# Shaping a nanobody against a methyltransferase domain

The starting design is a 114-residue nanobody modelled against a methyltransferase type 11 domain-containing protein from unclassified Theionarchaea. Nothing here comes from a binding experiment: structures and outcomes alike are computed.

Target: MTRPAVCNFLAYLEGIDITHLEKNVLECGVGGRYPPLALFYERGHKTYGIDIADDRIVLANAFSREHDMNLNIIRGDMRDIPFDNESFSFVYECDSMCHLTKKDTNVTIKEMTRVLKKGGYLSVGFFLLDNWPLDGEERNAGEFWIHYGGRDVVHSYFTDDEPEQYFADLEIVWKEKRTILYRDAIAQISQKDWIEWYDDTWTRYSREEWINLYNERLLRYRQSSLQYIAQKPI

Starting nanobody: QVQLQESGGGLVQAGGSLRLSCAASGSDLYFAIMGWYRQAPGKQREFVAISKEFMGFVAGSVKGRFTISRDNAKNTVYLQMNSLEPEDTAVYYCNVDHEGVSYWGQGTQVTVSA

Computed backbone of the complex, before any changes:
Amino acid sequence: MTRPAVCNFLAYLEGIDITHLEKNVLECGVGGRYPPLALFYERGHKTYGIDIADDRIVLANAFSREHDMNLNIIRGDMRDIPFDNESFSFVYECDSMCHLTKKDTNVTIKEMTRVLKKGGYLSVGFFLLDNWPLDGEERNAGEFWIHYGGRDVVHSYFTDDEPEQYFADLEIVWKEKRTILYRDAIAQISQKDWIEWYDDTWTRYSREEWINLYNERLLRYRQSSLQYIAQKPI
Amino acid sequence: QVQLQESGGGLVQAGGSLRLSCAASGSDLYFAIMGWYRQAPGKQREFVAISKEFMGFVAGSVKGRFTISRDNAKNTVYLQMNSLEPEDTAVYYCNVDHEGVSYWGQGTQVTVSA
Repeated sequence: MTRPAVCNFLAYLEGIDITHLEKNVLECGVGGRYPPLALFYERGHKTYGIDIADDRIVLANAFSREHDMNLNIIRGDMRDIPFDNESFSFVYECDSMCHLTKKDTNVTIKEMTRVLKKGGYLSVGFFLLDNWPLDGEERNAGEFWIHYGGRDVVHSYFTDDEPEQYFADLEIVWKEKRTILYRDAIAQISQKDWIEWYDDTWTRYSREEWINLYNERLLRYRQSSLQYIAQKPI
Repeated sequence: QVQLQESGGGLVQAGGSLRLSCAASGSDLYFAIMGWYRQAPGKQREFVAISKEFMGFVAGSVKGRFTISRDNAKNTVYLQMNSLEPEDTAVYYCNVDHEGVSYWGQGTQVTVSA
């Protein structure tokens, strides 16, 4: 269960005085085989989780039973969180908003703020435009659409300062940019195969741009993201 | 802490088919790069296929014969190998690059007889 953003949030909270806050937490987009919410459970929090995908909830509940953890995972949409105002001391998501439009990202952060107690802490992440490659059709600024599994799927990417607008009702207390390079996956791809890849995949690059990127692939093939930790005013 | 379990190799006659599987455990791999590489005796390991999120790509030497796919619910990547030829004989390795850390399977032998 390695999730750097969740580990960062836990480490931040352990480094400050939170003894006045009830130990309860909500994860938005909790579904999957390895719910990071378990890390909070192991630290004595009362845990809650929501996801819209029934099959991912089934996986998360199987994990809960296997490890004898009561994680309290239910079906819910992070754009309309099924909890009362100011219910949780800690609210977070991890890699769960990237398939929302930027409008729906704003709605989600407002809902996460609504269910957060005054003085409580929120953690959210954003993928960045300096991610490489950026694939799909850009239909609005930073919103890239790919046809997948018979459906159009959005990937939302942000400029480094763009997410600041979402925190108007919060105090940002920590911000981190993280860049991950994919070394072994692309190191063994020959130039010939790299060039042929252009013909077999979606990319917004011209053919000539793509060919020129081969020599930079070990430095450029990356995932780049931001994490914010913010506090709701008292 | 990702662990990989490869399966599906074996002996097959030329023109036959095999399906390789690589099941991963220990982490959710939705954003990972997952792929297949092979090493024939006396040769360097070479790229066969990769999958990232919604996309898959195969090497030119196997284009039209091999297909990569993934099932994110099962944390599993597949290599469907059709129209196998003796030059496809190799040890096939699953690779997962997750959060900047590269994991390799132990390899599975594929042998294609004439």

Numbering runs sequentially along each chain, without an antibody scheme. The nanobody's CDR1 lies by target Y34, R56 and D95. CDR2 stretches from target H99 and Y148 to the helix bearing W197, while CDR3 meets target R178, Y182 and D184. The framework adds contacts around target A185 and D193.

Mutations are always in the nanobody, and target residues are marked as such. Each mutant is built on and compared with the reference, the best design so far.

## Mutant 1

F57 in CDR2 rests on target D193, E196 and W197, while G100 in CDR3 grazes target I180. What do F57V and G100E do?

Result: Predicted binding is weaker. E100 gains a hydrogen bond to the target's L181 backbone, but V57 keeps only target W197. Valine may be too small to cover this helix.

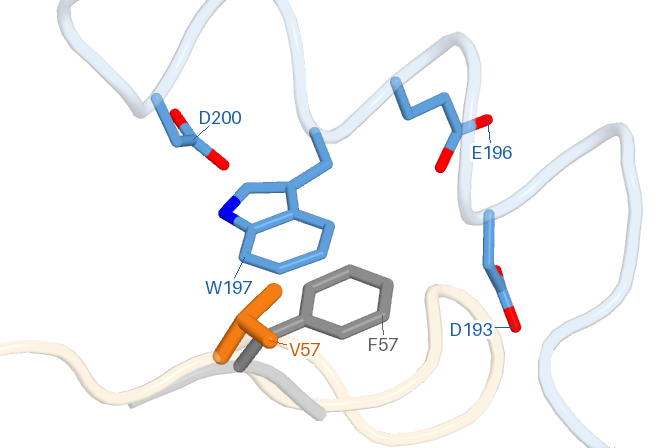
F57V beside target D193, E196, W197 and D200, with the old side chain gray, the new one orange and target residues blue. Each close-up shows one of several predicted models, with close polar atoms joined by dashes; the discussion ignores those that don't recur across predictions.

## Mutant 2

F31 in CDR1 touches target D95, C98 and F127; M55 in CDR2, target D135 and T201; and D97 in CDR3, target Y182. How do F31L, M55R and D97E fare?

Result: The combination is expected to help and becomes the reference. E97 hydrogen-bonds to the backbone of target R183, D184 and A185, and R55 to that of target D200, while L31 gives up target C98. Glutamate's extra carbon plausibly brings its carboxylate within reach of backbone NH groups, though no mutation is tested alone.

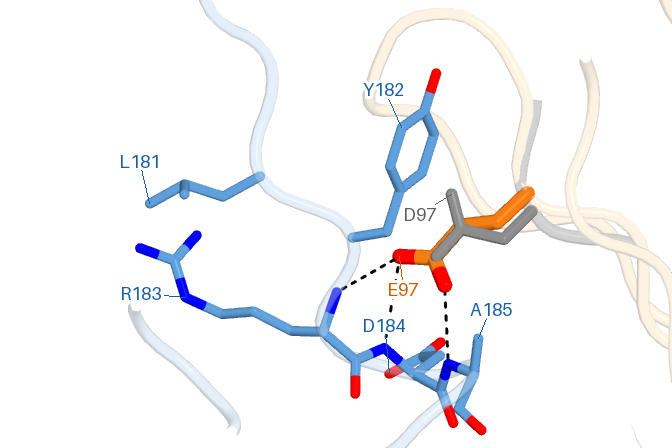
D97E beside target residues L181 to A185.

## Mutant 3

F54 in CDR2 sits among target H99, I146, Y148 and V153, and G100 skims target I180. What follows from F54W and G100F?

Result: Predicted binding is far weaker, with no reliable placement of the nanobody. Either larger side chain could crowd its site, but there are no contacts to check.

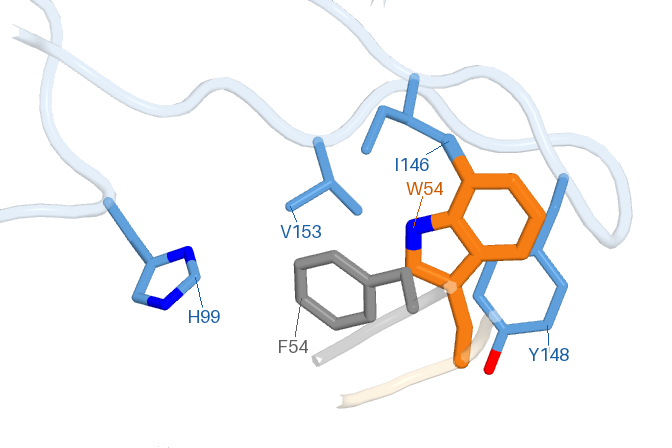
F54W with target H99, I146, Y148 and V153.

## Mutant 4

Y30 in CDR1 hydrogen-bonds to the target's D95 backbone, I50 in CDR2 leans on target W197, and S102 in CDR3 hydrogen-bonds to target D184. What about Y30L, I50K and S102T?

Result: These are expected to hurt badly, and the complex cannot be modelled with confidence. Lysine's charge may suit a hydrophobic contact poorly, but the cause is unresolved.

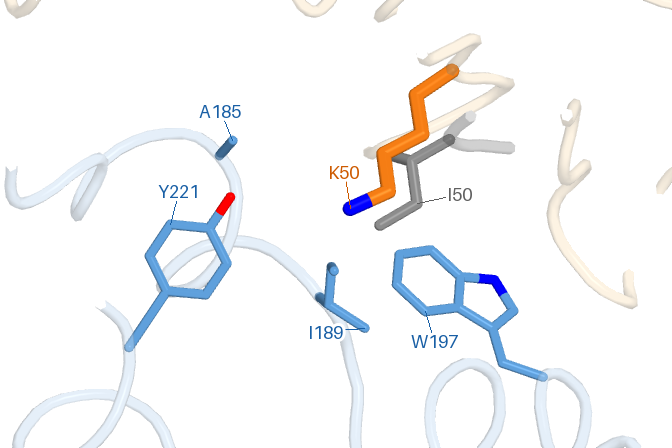
I50K near target A185, I189, W197 and Y221.

## Mutant 5

L29 in CDR1 has no lasting contact, L31 touches target D95 and F127, and R55 meets target D135 and D200. How do L29F, L31Y and R55M compare?

Result: The mutant has weaker predicted binding. Y31 adds target C98 and Q223, yet M55 lacks arginine's hydrogen bond, and the nanobody's D28 loses its bonds to the backbone of target R33 and Y34. The larger ring at 31 may displace CDR1.

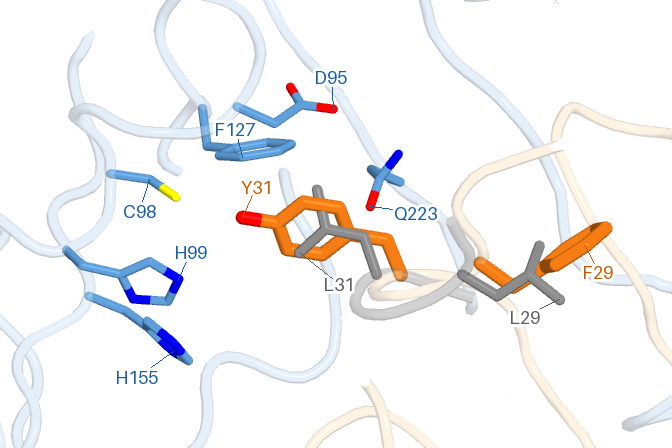
L31Y and L29F with target D95, C98, H99, F127, H155 and Q223.

## Mutant 6

L31 lies against target D95 and F127, R55 against target D135 and D200, and F57 against target I189, D193 and W197. What is the effect of L31R, R55H and F57Y?

Result: The set is expected to hurt. Y57 adds a hydrogen bond to the target's D193 backbone, but R31 leaves target D95 and H55 loses the bond to target D200. These losses may outweigh the gain.

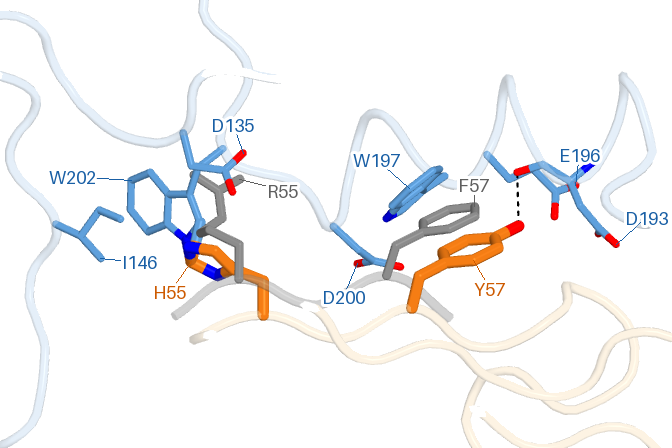
F57Y and R55H with target D135, I146, D193, E196, W197, D200 and W202.

## Mutant 7

D28 in CDR1 hydrogen-bonds to the backbone of target R33 and Y34, Y30 to that of target D95, and R55 to that of target D200. Where do D28F, Y30V and R55M lead?

Result: Predicted binding weakens. All those bonds disappear: F28 makes a backbone bond to target R3 instead, V30 hardly reaches the target, and M55 shifts to target W202. Without the carboxylate at 28, CDR1 probably loses an anchor.

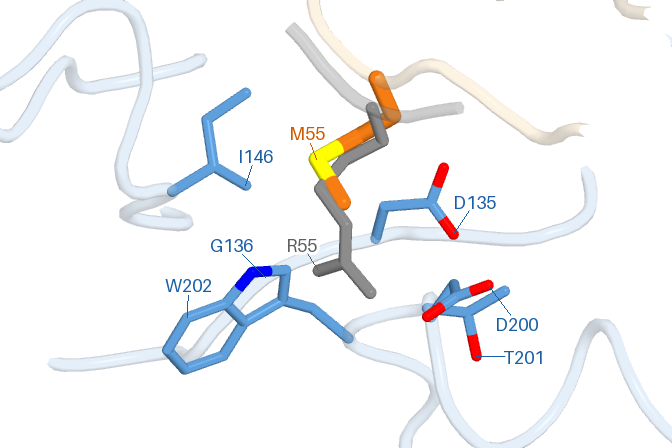
R55M with target D135, G136, I146, D200, T201 and W202.

## Mutant 8

F54 contacts target H99, I146, Y148 and V153, and S102 hydrogen-bonds to target D184. What happens with F54Y and S102L?

Result: The pair is expected to hurt greatly. Y54 keeps all but target H99. L102 still touches target D184 but has no hydroxyl to offer its carboxylate, a plausible cost.

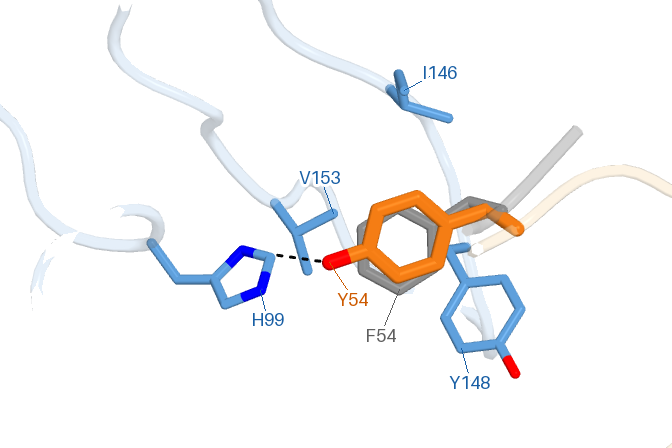
F54Y with target H99, I146, Y148 and V153.

## Mutant 9

Y30 bonds to the target's D95 backbone, A59 in CDR2 brushes target D193, and E97 holds the backbone of target R183 to A185. How do Y30R, A59H and E97D perform?

Result: Predicted binding is much weaker. R30 puts a positive charge near target R56, and H59 adds nothing. D97 trades the backbone bonds for a salt bridge with target R183. Repulsion and shorter reach may both contribute.

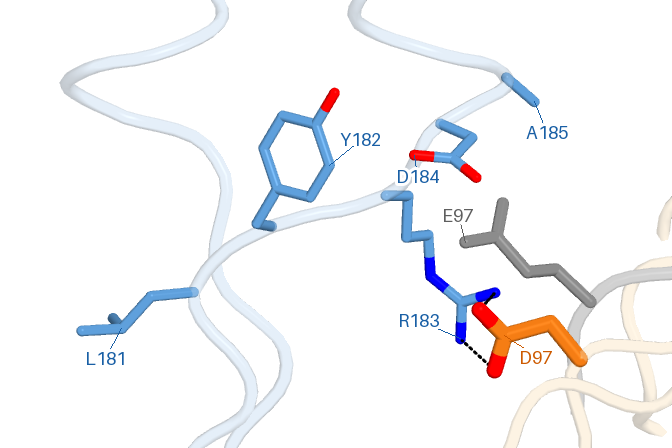
E97D beside target residues L181 to A185.

## Mutant 10

A59 only skims target D193, while S102 hydrogen-bonds to target D184. What comes of A59Q and S102N?

Result: A large drop in binding is predicted. Q59 remains marginal and N102 loses steady contact. The nanobody's Y37 and E97 also lose their bonds to the target's D184 backbone, suggesting that serine supports its neighbours.

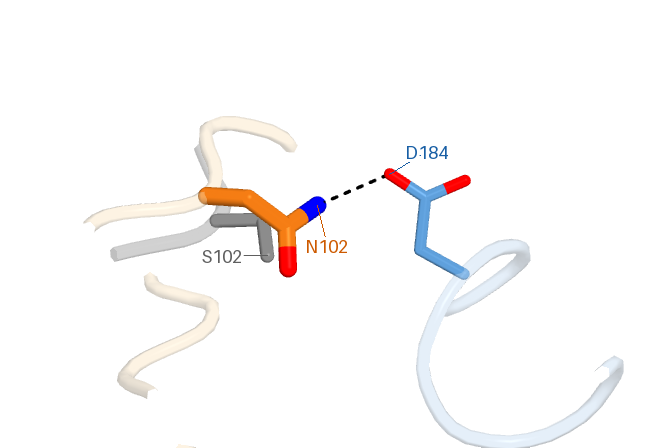
S102N near target D184.

## Mutant 11

Y30 and R55 hydrogen-bond to the backbone of target D95 and D200, respectively. What do Y30W and R55G bring?

Result: Predicted binding is stronger, and both mutations enter the reference. W30 lays its broad ring against target D95 and H99. G55 scarcely touches the target, but the nanobody's K52 gains a salt bridge with target D135, perhaps using the space arginine leaves.

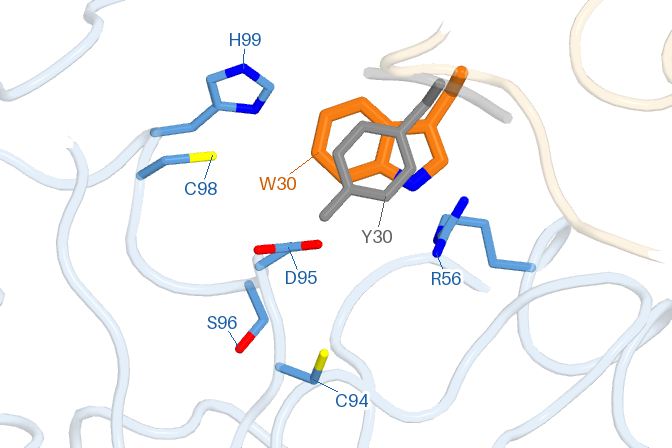
Y30W with target R56, C94, D95, S96, C98 and H99.

## Mutant 12

Neither L29 nor G56 in CDR2 makes lasting contact, and F54 touches target I146, Y148, V153 and H155. How do L29F, F54Y and G56E turn out?

Result: They are expected to help, and all join the reference. E56 rests against target Y148 and hydrogen-bonds to it, Y54 swaps target H155 for H99, and F29 makes no steady contact. L29F and F54Y also appear in mutants 5 and 8, so their effect may depend on context, and the new glutamate is the likeliest contributor.

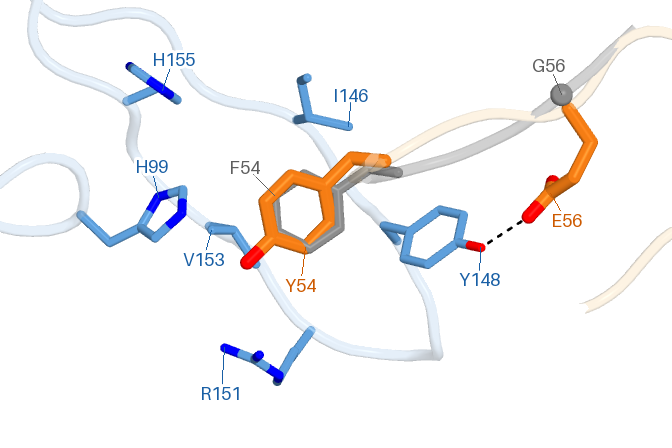
F54Y and G56E with target H99, I146, Y148, R151, V153 and H155.

## Mutant 13

L31 touches target D95, G55 grazes target Y148, and F57 covers target D193, E196, W197 and D200. What follows from L31T, G55P and F57G?

Result: Binding is predicted to be weaker. T31 keeps its partner and P55 settles against target Y148, but G57 all but leaves the helix. The missing ring is the probable cost.

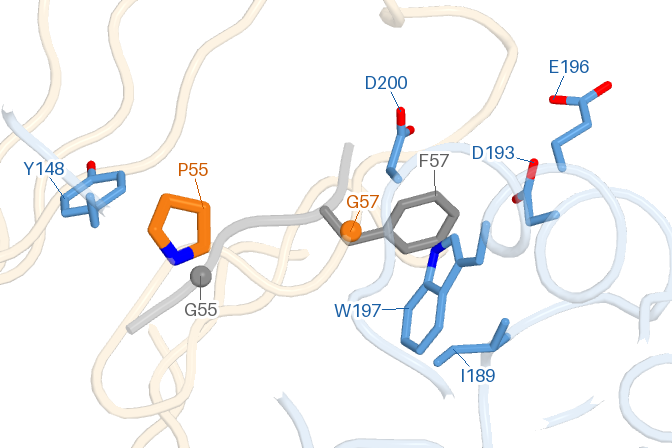
F57G and G55P with target Y148, I189, D193, E196, W197 and D200.

## Mutant 14

In CDR1, G26 makes a backbone hydrogen bond to target Y34, and S27 brushes target T2 and Y34. S102 bonds to target D184. What about G26W, S27W and S102G?

Result: This set is expected to hurt. W27 meets target T2, but the bonds at 26 and 102 vanish, as do those from the nanobody's D28 to target R33 and Y34. The bulky rings may push CDR1 out of place.

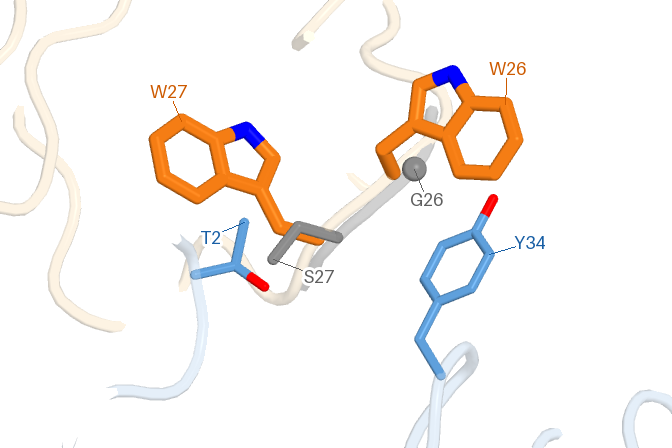
S27W and G26W with target T2 and Y34.

## Mutant 15

E53 in CDR2 hydrogen-bonds to target H99, and F57 spans target D193, E196, W197 and D200. How do E53H and F57W fare?

Result: Weaker binding is predicted. H53 loses the bond, and W57 moves toward target I189 and W194. The nanobody's I50 no longer reaches target W197, possibly crowded out by the larger ring.

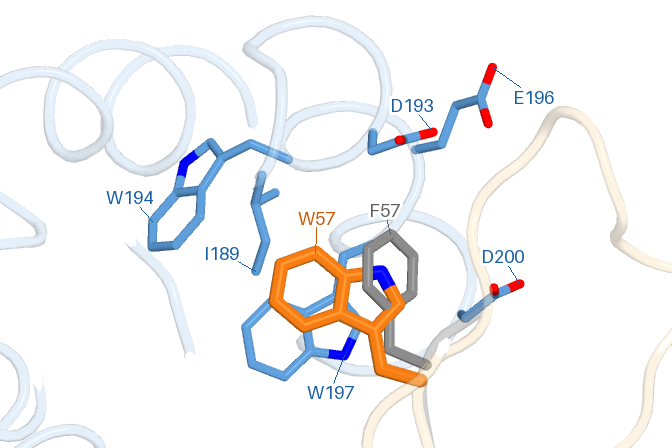
F57W with target I189, D193, W194, E196, W197 and D200.

## Mutant 16

I50 rests on target W197. In CDR3, N95 skims target D184 and A185, and G100 skims target I180. What do I50A, N95F and G100M do?

Result: Predicted binding is far weaker. M100 reaches target I180 and Q223, but A50 and F95 have no lasting contact, and the nanobody's I33 loses target Y182 and A185. The central packing appears to loosen.

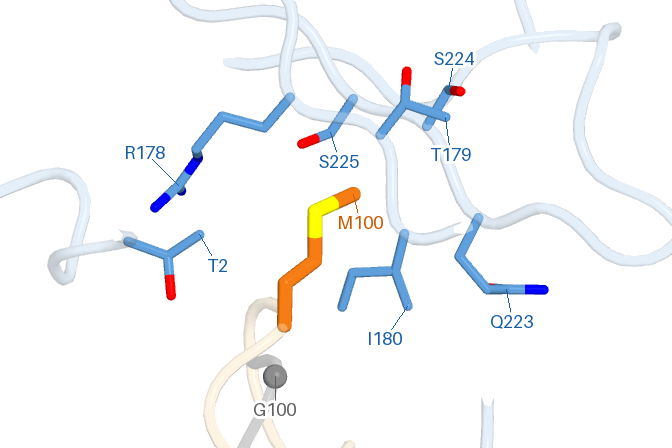
G100M with target T2, R178, T179, I180, Q223, S224 and S225.

## Mutant 17

D28 bonds to the backbone of target R33 and Y34, G100 lies near target I180, and S102 bonds to target D184. What happens with D28Q, G100L and S102A?

Result: The mutations are expected to hurt severely, and no dependable pose emerges. Disturbing two polar anchors may be responsible, though contacts cannot confirm it.

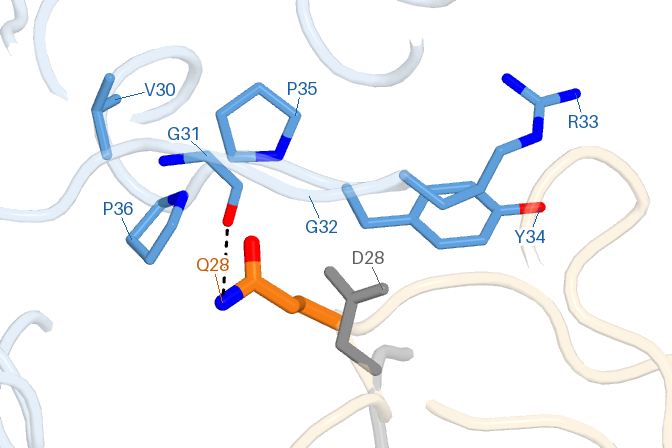
D28Q with target residues V30 to P36.

## The best design

Mutant 12 is the best overall, with a confidently modelled interface and far stronger predicted binding than the start. It carries L29F, Y30W, F31L, F54Y, M55G, G56E and D97E. In this model, W30 rests on target R56.

Final nanobody: QVQLQESGGGLVQAGGSLRLSCAASGSDFWLAIMGWYRQAPGKQREFVAISKEYGEFVAGSVKGRFTISRDNAKNTVYLQMNSLEPEDTAVYYCNVEHEGVSYWGQGTQVTVSA

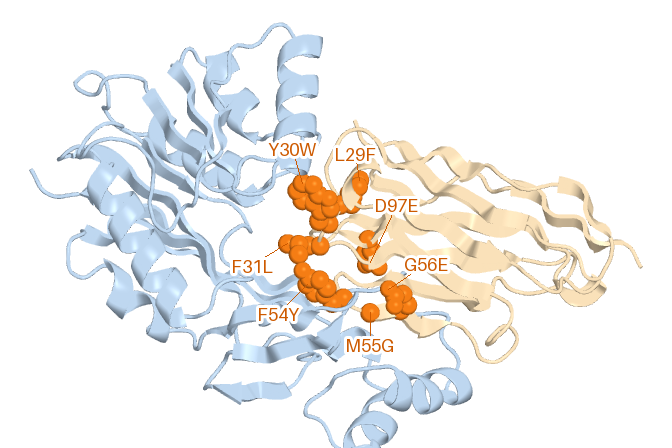
The whole final complex, with the target pale blue, the nanobody pale orange and side chains that differ from the start as orange spheres.

## What this target wants

Mutations always come in groups, so preferences at single positions are inferences.

The predictions favor acidic side chains at the target's loop backbones: D28 for target R33 and Y34, and the longer E97 for target R183 to A185. They also favor a small hydroxyl, S102, at target D184.

In CDR2, the favored arrangement has I50 and F57 on target W197, and phenylalanine or tyrosine at 54 against target I146, Y148 and V153. Around them, K52 pairs with target D135, E53 with target H99 and E56 with target Y148, with glycine at 55. In CDR1, the models prefer a broad ring at 30 and leucine at 31.

The predictions argue against replacing D28, I50, F57 or S102, enlarging G100, loading 26 and 27 with bulky rings, or placing a positive charge beside target R56.